Nanobody design against phosphopantetheine adenylyltransferase

Phosphopantetheine adenylyltransferase is a bacterial enzyme of coenzyme A biosynthesis. The site considered here is formed mostly by helices and loops, and it mixes charged side chains with hydrophobic patches.

Target sequence: MSVVNRRIAVYPGTFDPITNGHIDLVSRAAPLFESIVVGVAQSPSKGPSLPLQQRVALAREALCQHENVQVIGFDTLLAHFVRHVGAGVLLRGLRAVSDFEYEFQMASMNRHLIPEVETLFLTPAEQHSFISSSLVREIARLGGDVSGFAPAAVVAALRQNL

Starting nanobody: EVQLLESGGGEVQPGGSLRLSCAASGFTLSTYPMHWYRQAPGKQREWVSTIAQSGRTLYAESVKGRFTISRDNAKNTLYLQMSSLRAEDTAVYYCARELGMDSDDKVWGQGTLVTVKP

Computed backbone of the complex, before any changes:
């Protein structure tokens, strides 16, 4: 029987790529927990543009200023990954009240699948609230400048894959 | 239920103008970044424009100066004013909202066809 630690949080996502919005959320979360595990999902059904190992490396570089943050890639179900880590908290971003319906459904599903784990929400800083991985990729694909939305290493990686 | 319904497409001569609308229901439009995308026949769907929650706008280079994204919060409606239309602007135009901050998935409308005659 697994014992969960409510001072350890998992922040899961594809991070294809990690953006300044994700980094902001981790920065807000870091002082609230003993540690945060940023879980980078393989996500084969989504067809990520960057390979898992590269997405993990970019996220590690972007988050290395936080001594209590680890970045770990996973290719299993989220529930199995959270149990393996022993985390008691699943962290999600919530931009507005209208996100709540979607995120509440996801949290309810996770309560069924991993009932020992609580879902917590944080809100992003206003200047990062519109940034998404897909927007960053789309702007970059069209030759646009994404340096305001993602770290330099991410921008360089996107240019190499175009 | 979240729904997006585009309208305002049609046929237009080169150099002409159209105003597209996207009626949103099931959520407050101004609390999300909202996007326009387009898909020409045989091509990938491509990003056109974004309006942030704050009202800040972004445009693809190919449409800057010709297209204007806007919204009417009282009507919960997103707009794309297109001017100086060209043959390469022919496409099905979609409005889109992201599902969540940490998700790449979007809610899409059914699209509205814009045809710029040769």

Every structure and outcome below is a computed prediction, not a laboratory measurement. Residues are numbered sequentially along each chain, not by an antibody scheme.

In the starting complex, the binder's framework residue Trp47 rests against target Leu135, Glu138, Ile139 and Leu142. Of the three binding loops, CDR1 meets target Ser98, CDR2 gathers around target Phe130, and CDR3 reaches in beside target Arg95.

Trial 1. Gly100Arg, in CDR3, ranks about the same as the starting design. Glycine only grazes target Arg95 and Asp99, whereas arginine is long enough to lie against target Tyr102. However, binder Glu98 loses its salt bridge to target Arg95, so gains and losses may cancel. The change is not kept.

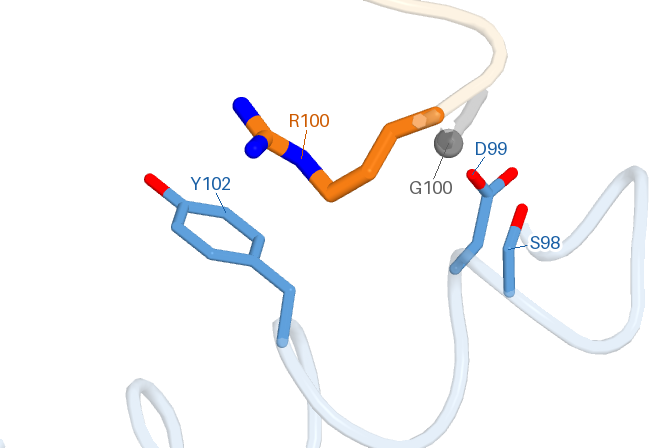
Gly100Arg near target Ser98, Asp99 and Tyr102, with the old binder laid onto the new pose, the old residue gray, the new one orange and target residues blue. Each close-up shows one of several predicted models, with close polar atoms joined by dashes; only those that persist from model to model count as bonds in the text.

Trial 2. Tyr32Leu/Gly100Arg makes predicted binding much stronger than at the start. In CDR1, Tyr32 hydrogen-bonds to target Ser98, while the smaller, nonpolar leucine settles against target Arg95 and Ala96. Arg100 again meets target Tyr102, and binder Glu98 now keeps its salt bridge to target Arg95 and adds a backbone hydrogen bond to it. Since arginine alone makes no clear difference, Leu32 accounts for the gain in this pairing, perhaps by seating the binder better around target Arg95. Both changes are carried forward.

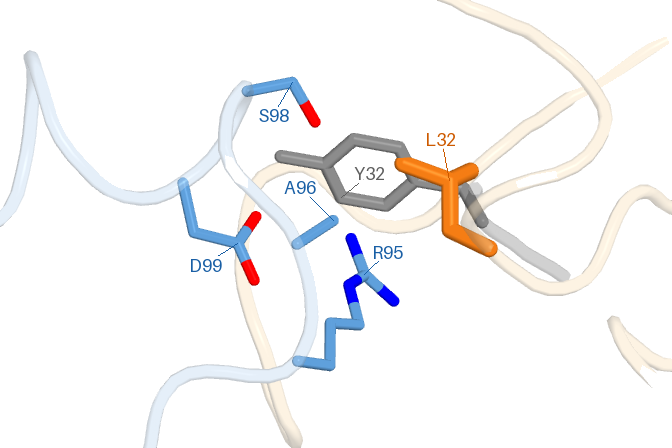
Tyr32Leu beside target Arg95, Ala96, Ser98 and Asp99.

Trial 3. Pro33Trp/Glu98Tyr/Asp104Trp ranks far worse than the best design so far. Before the changes, binder Pro33 touches target Phe130, and binder Glu98 and Asp104 form salt bridges with target Arg95 and Arg137, respectively. The variant cannot be placed reliably, so its contacts are unknown. Lost charge pairing and added aromatic bulk are both plausible causes.

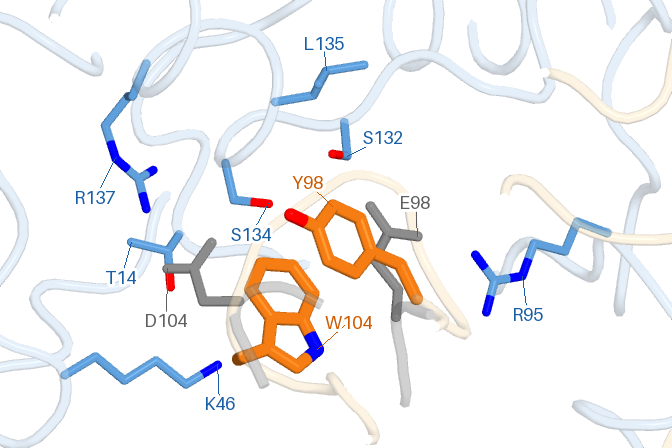
Glu98Tyr and Asp104Trp laid onto the earlier design's pose, near target Arg95, Ser132, Ser134 and Arg137.

Trial 4. With Pro33Ala/Arg100Gly, predicted affinity is much lower. Alanine fails to keep proline's contact with target Phe130, and glycine only brushes target Tyr102. The binder shifts, and its Ala52 and Gln53 let go of target Phe130 and Ser129. The rigid proline ring may help hold this region in place, although its role is not tested alone.

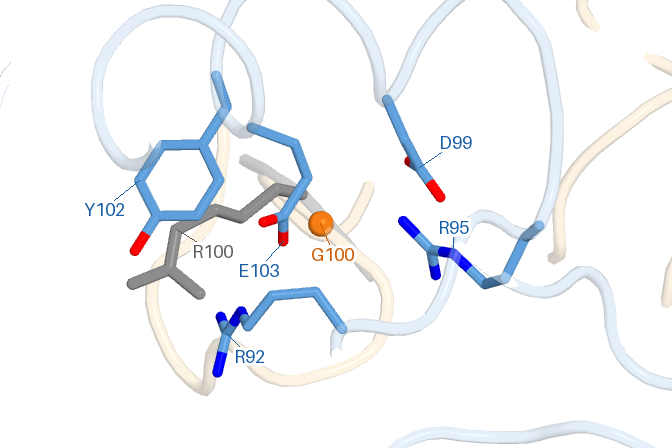
Arg100Gly among target Arg92, Arg95, Asp99, Tyr102 and Glu103.

Trial 5. Met101Ala gives a far poorer predicted binder. Methionine extends from CDR3 to nestle among target Gly93, Leu94, Arg95 and Pro124, and with alanine no dependable binding arrangement emerges. This single change suggests that position 101 is an anchor, occupying a space that a methyl group cannot fill.

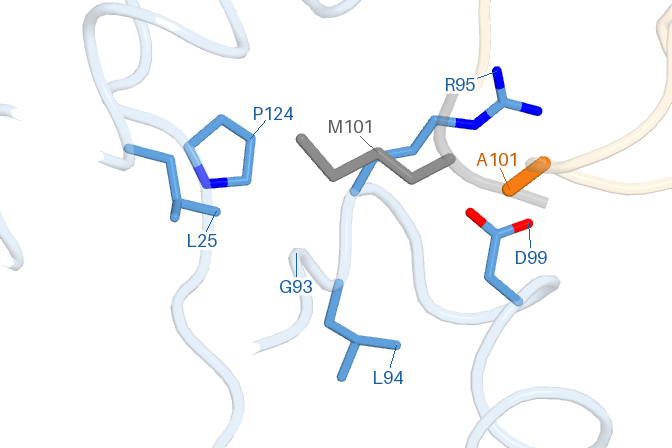
Met101Ala with target Gly93, Leu94, Arg95 and Pro124.

Trial 6. Leu58Trp/Arg100Tyr/Met101Leu is predicted to destabilize the complex greatly. All three original residues touch the target: Leu58 at Phe130 and Phe149, Arg100 at Tyr102, and Met101 around Gly93 and Pro124. The variant's position is too uncertain to show what replaces those contacts. Larger rings could crowd the interface, or branched leucine could fit less well than flexible methionine, but the effects cannot be separated.

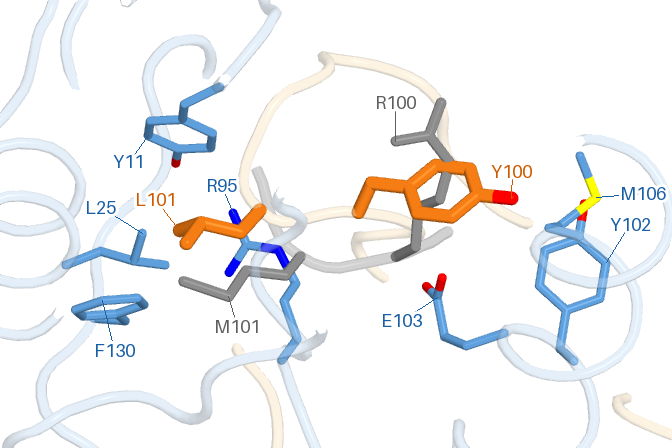
Met101Leu and Arg100Tyr near target Leu25, Arg95, Tyr102 and Glu103.

Trial 7. Leu58Val, in CDR2, leaves predicted binding much weaker. Leucine spans target Phe130 and Phe149, while the shorter valine keeps Phe149 but trades Phe130 for target Ile139. The pose moves, and binder Ala52 and Arg56 also lose target Phe130. Being hydrophobic is apparently not enough here, and leucine's reach seems to support the whole cluster.

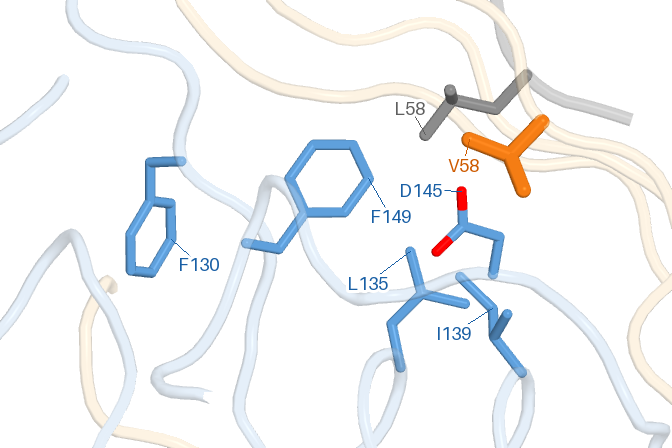
Leu58Val beside target Phe130, Leu135, Ile139 and Phe149.

Trial 8. Leu99Pro/Arg100Gly ranks far worse. Binder Leu99 only skims target Arg95 and Asp99, while Arg100 leans on target Tyr102, and the variant has no trustworthy pose to compare with them. Proline restricts the backbone and glycine loosens it, so the pair may reshape CDR3 just ahead of position 101.

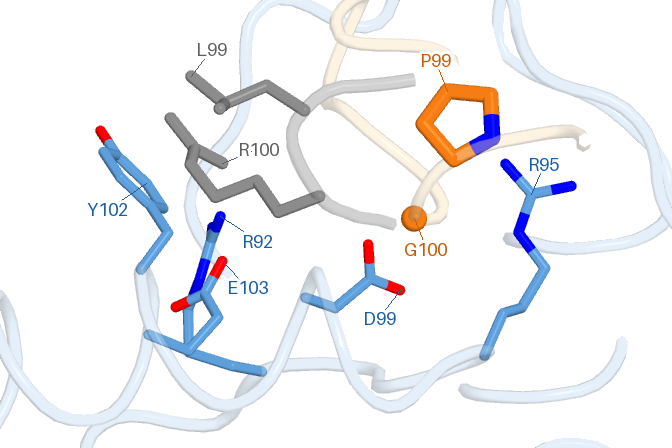
Leu99Pro and Arg100Gly near target Arg95, Asp99 and Tyr102.

Trial 9. Phe27Leu/Asp102Ser/Ser103Thr lowers predicted affinity sharply. Binder Asp102 hydrogen-bonds to target His22 and the backbone of target Ser133, whereas serine bonds to target Arg92 instead. Leu27 loses phenylalanine's faint contact with target Ser98, and Thr103 exchanges a light touch on target Ser134 for one on Lys46. Losing the aspartate's bonds is a possible explanation, but the other changes may contribute.

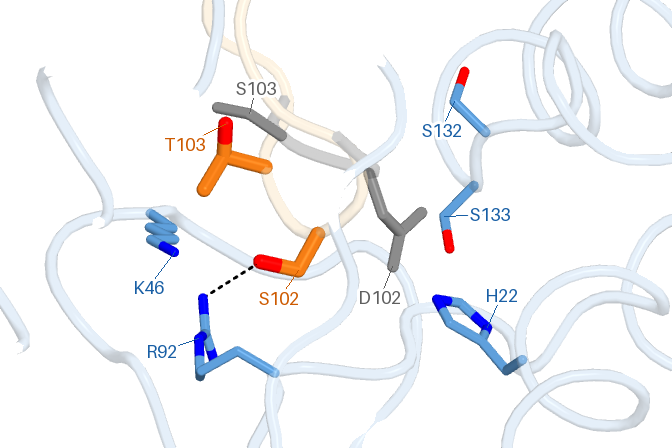
Asp102Ser and Ser103Thr with target His22, Lys46, Arg92 and Ser133.

Trial 10. Phe27Trp/Leu99Phe is a much poorer predicted binder. Both positions go from glancing to fuller contact, Trp27 with target Ser98 and Phe99 with target Tyr102. Across the interface, though, binder Arg56 comes away from target Phe130 and Phe149, and binder Gln53 sits less snugly on target Ser129. Extra bulk on one side may be loosening CDR2 on the other. The trial 2 design remains the best so far.

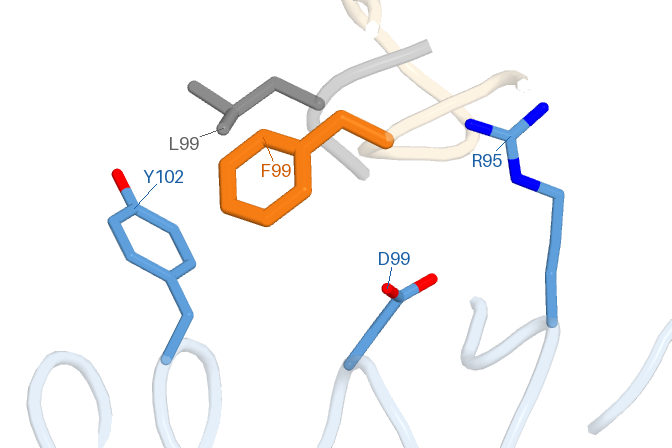
Leu99Phe beside target Arg95, Asp99 and Tyr102.

Trial 11. Thr31Asp/Arg100Gly/Met101Tyr ranks better and becomes the best design so far. Tyr101 keeps methionine's contacts with target Gly93, Arg95 and Pro124, reaches target Leu25 and Ser129, and hydrogen-bonds to the backbone of target Gly21. Asp31 replaces a scarcely engaged threonine, touching target Ala96 and bonding to target Ser98. Gly100 gives up most of the contact with target Tyr102, and binder Asp102 loses target His22. A better filled pocket and a closer CDR1 may outweigh those losses, though no single change can be credited.

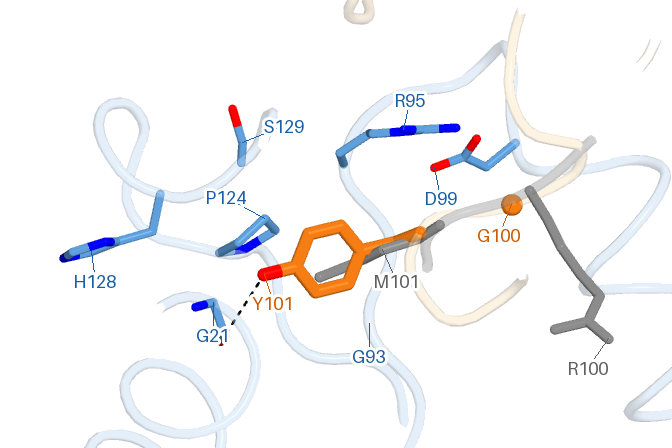
Met101Tyr and Arg100Gly among target Gly21, Gly93, Arg95, Pro124 and Ser129.

Trial 12. For Pro33Asp/Glu98Tyr/Gly100His, predicted binding is far weaker. The nanobody adopts a different pose, with Tyr98 against target Tyr102, Asp33 barely reaching that same residue, and His100 at target Arg92 and Met106. Gone are proline's contacts with target Arg95 and Phe130, along with glutamate's salt bridge to Arg95 and hydrogen bond to target Ser132. As in trial 3, binder Pro33 and Glu98 are replaced together, so either or both may matter.

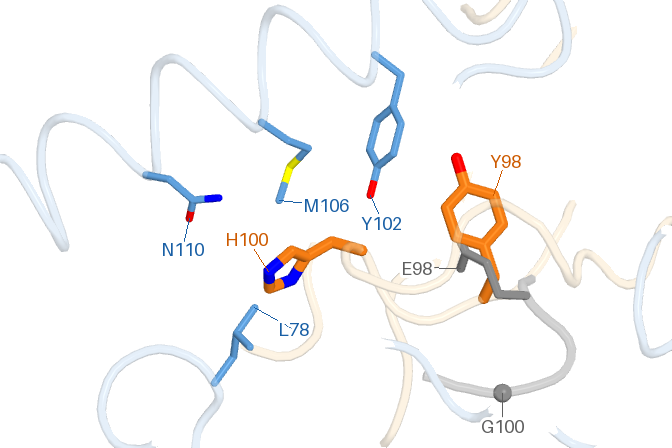
Gly100His and Glu98Tyr near target Leu78, Tyr102, Met106 and Asn110, with the old binder laid onto the new pose.

Trial 13. Tyr101His leaves predicted affinity essentially unchanged. Histidine's ring still fits against target Leu25, Gly93, Arg95 and Pro124, but lacks the hydrogen bond to target Gly21 and the contact with Ser129. Filling the pocket may matter more than that bond, although a new salt bridge from binder Asp102 to target Arg92 could be compensating. Tyr101 stays.

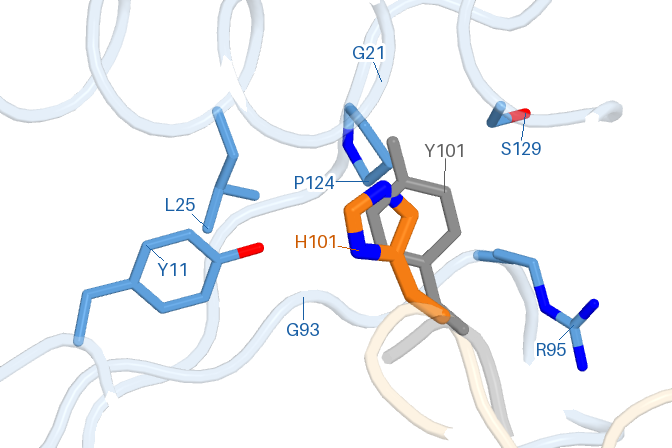
Tyr101His with target Gly21, Leu25, Gly93, Arg95 and Pro124.

Trial 14. Glu98Asp/Leu99Thr/Asp104Asn is predicted to destabilize the complex severely. The shorter Asp98 retains the salt bridge to target Arg95 but loses the hydrogen bonds to Arg95 and target Ser132. Neutral Asn104 still touches target Ser134, without the hydrogen bond to its backbone or the salt bridge to target Arg137. Thr99 meets target Tyr102, as leucine does. The length and charge of the binder's acids therefore seem important, though neither is changed alone.

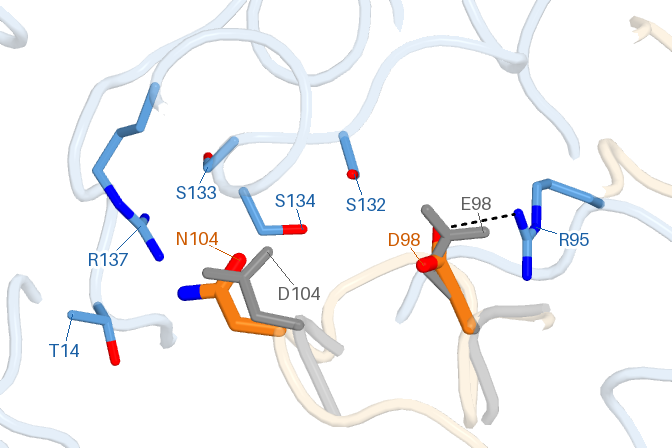
Asp104Asn and Glu98Asp near target Arg95, Ser132, Ser134 and Arg137.

Trial 15. Gly100Arg gives stronger predicted binding than the trial 11 design and is kept. Arginine turns glycine's passing touch on target Tyr102 into close contact, despite lying near the positive charges of target Lys46 and Arg92. Binder Tyr101 gains a backbone hydrogen bond to target Asp99 and binder Asp102 regains its bond to target His22, while binder Asp31 loses its hold on target Ala96 and Ser98. The same change is neutral in trial 1, so its value appears to depend on the surrounding residues.

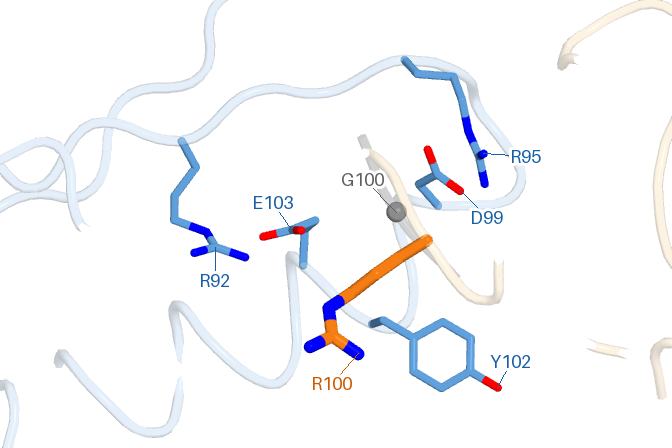
Gly100Arg among target Arg92, Arg95, Asp99, Tyr102 and Glu103.

The best design overall comes from trial 15. It carries Thr31Asp/Tyr32Leu/Gly100Arg/Met101Tyr, ranks far better than the starting nanobody and has a confidently predicted interface.

Final sequence: EVQLLESGGGEVQPGGSLRLSCAASGFTLSDLPMHWYRQAPGKQREWVSTIAQSGRTLYAESVKGRFTISRDNAKNTLYLQMSSLRAEDTAVYYCARELRYDSDDKVWGQGTLVTVKP

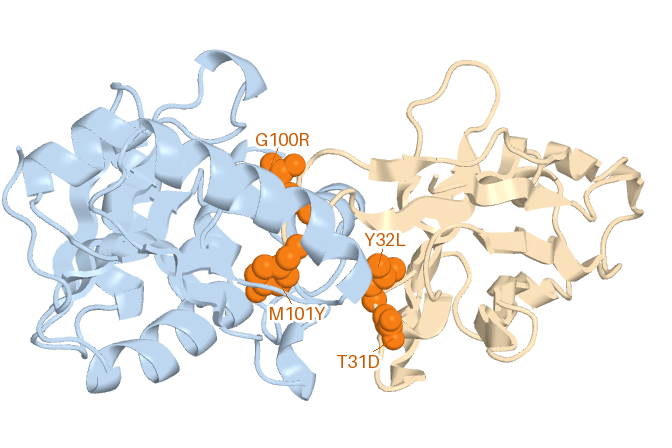
The whole final complex, with the target pale blue, the binder pale orange and side chains that differ from the start as orange spheres.

Against this target, the predictions favor a substantial side chain at binder position 101, lodged beside target Gly93, Arg95 and Pro124. Methionine, tyrosine and histidine all serve, while alanine does not. They prefer leucine to tyrosine at binder position 32, next to target Arg95, and in the final setting they prefer arginine to glycine at 100, against target Tyr102.

Around that core, the favored designs keep binder Pro33 and Leu58 on target Phe130, and the unvaried framework Trp47 on target Leu135, Ile139 and Leu142. They also keep the CDR3 acids: Glu98 for target Arg95 and Ser132, Asp102 for target Ser133 and often His22, and Asp104 for target Arg137. The evidence for the proline and these acids comes only from combined changes. The predictions argue against shortening binder Leu58, trimming or neutralizing the acids, and adding several bulky rings at once, since a new local contact may not repay a loosened grip around target Phe130.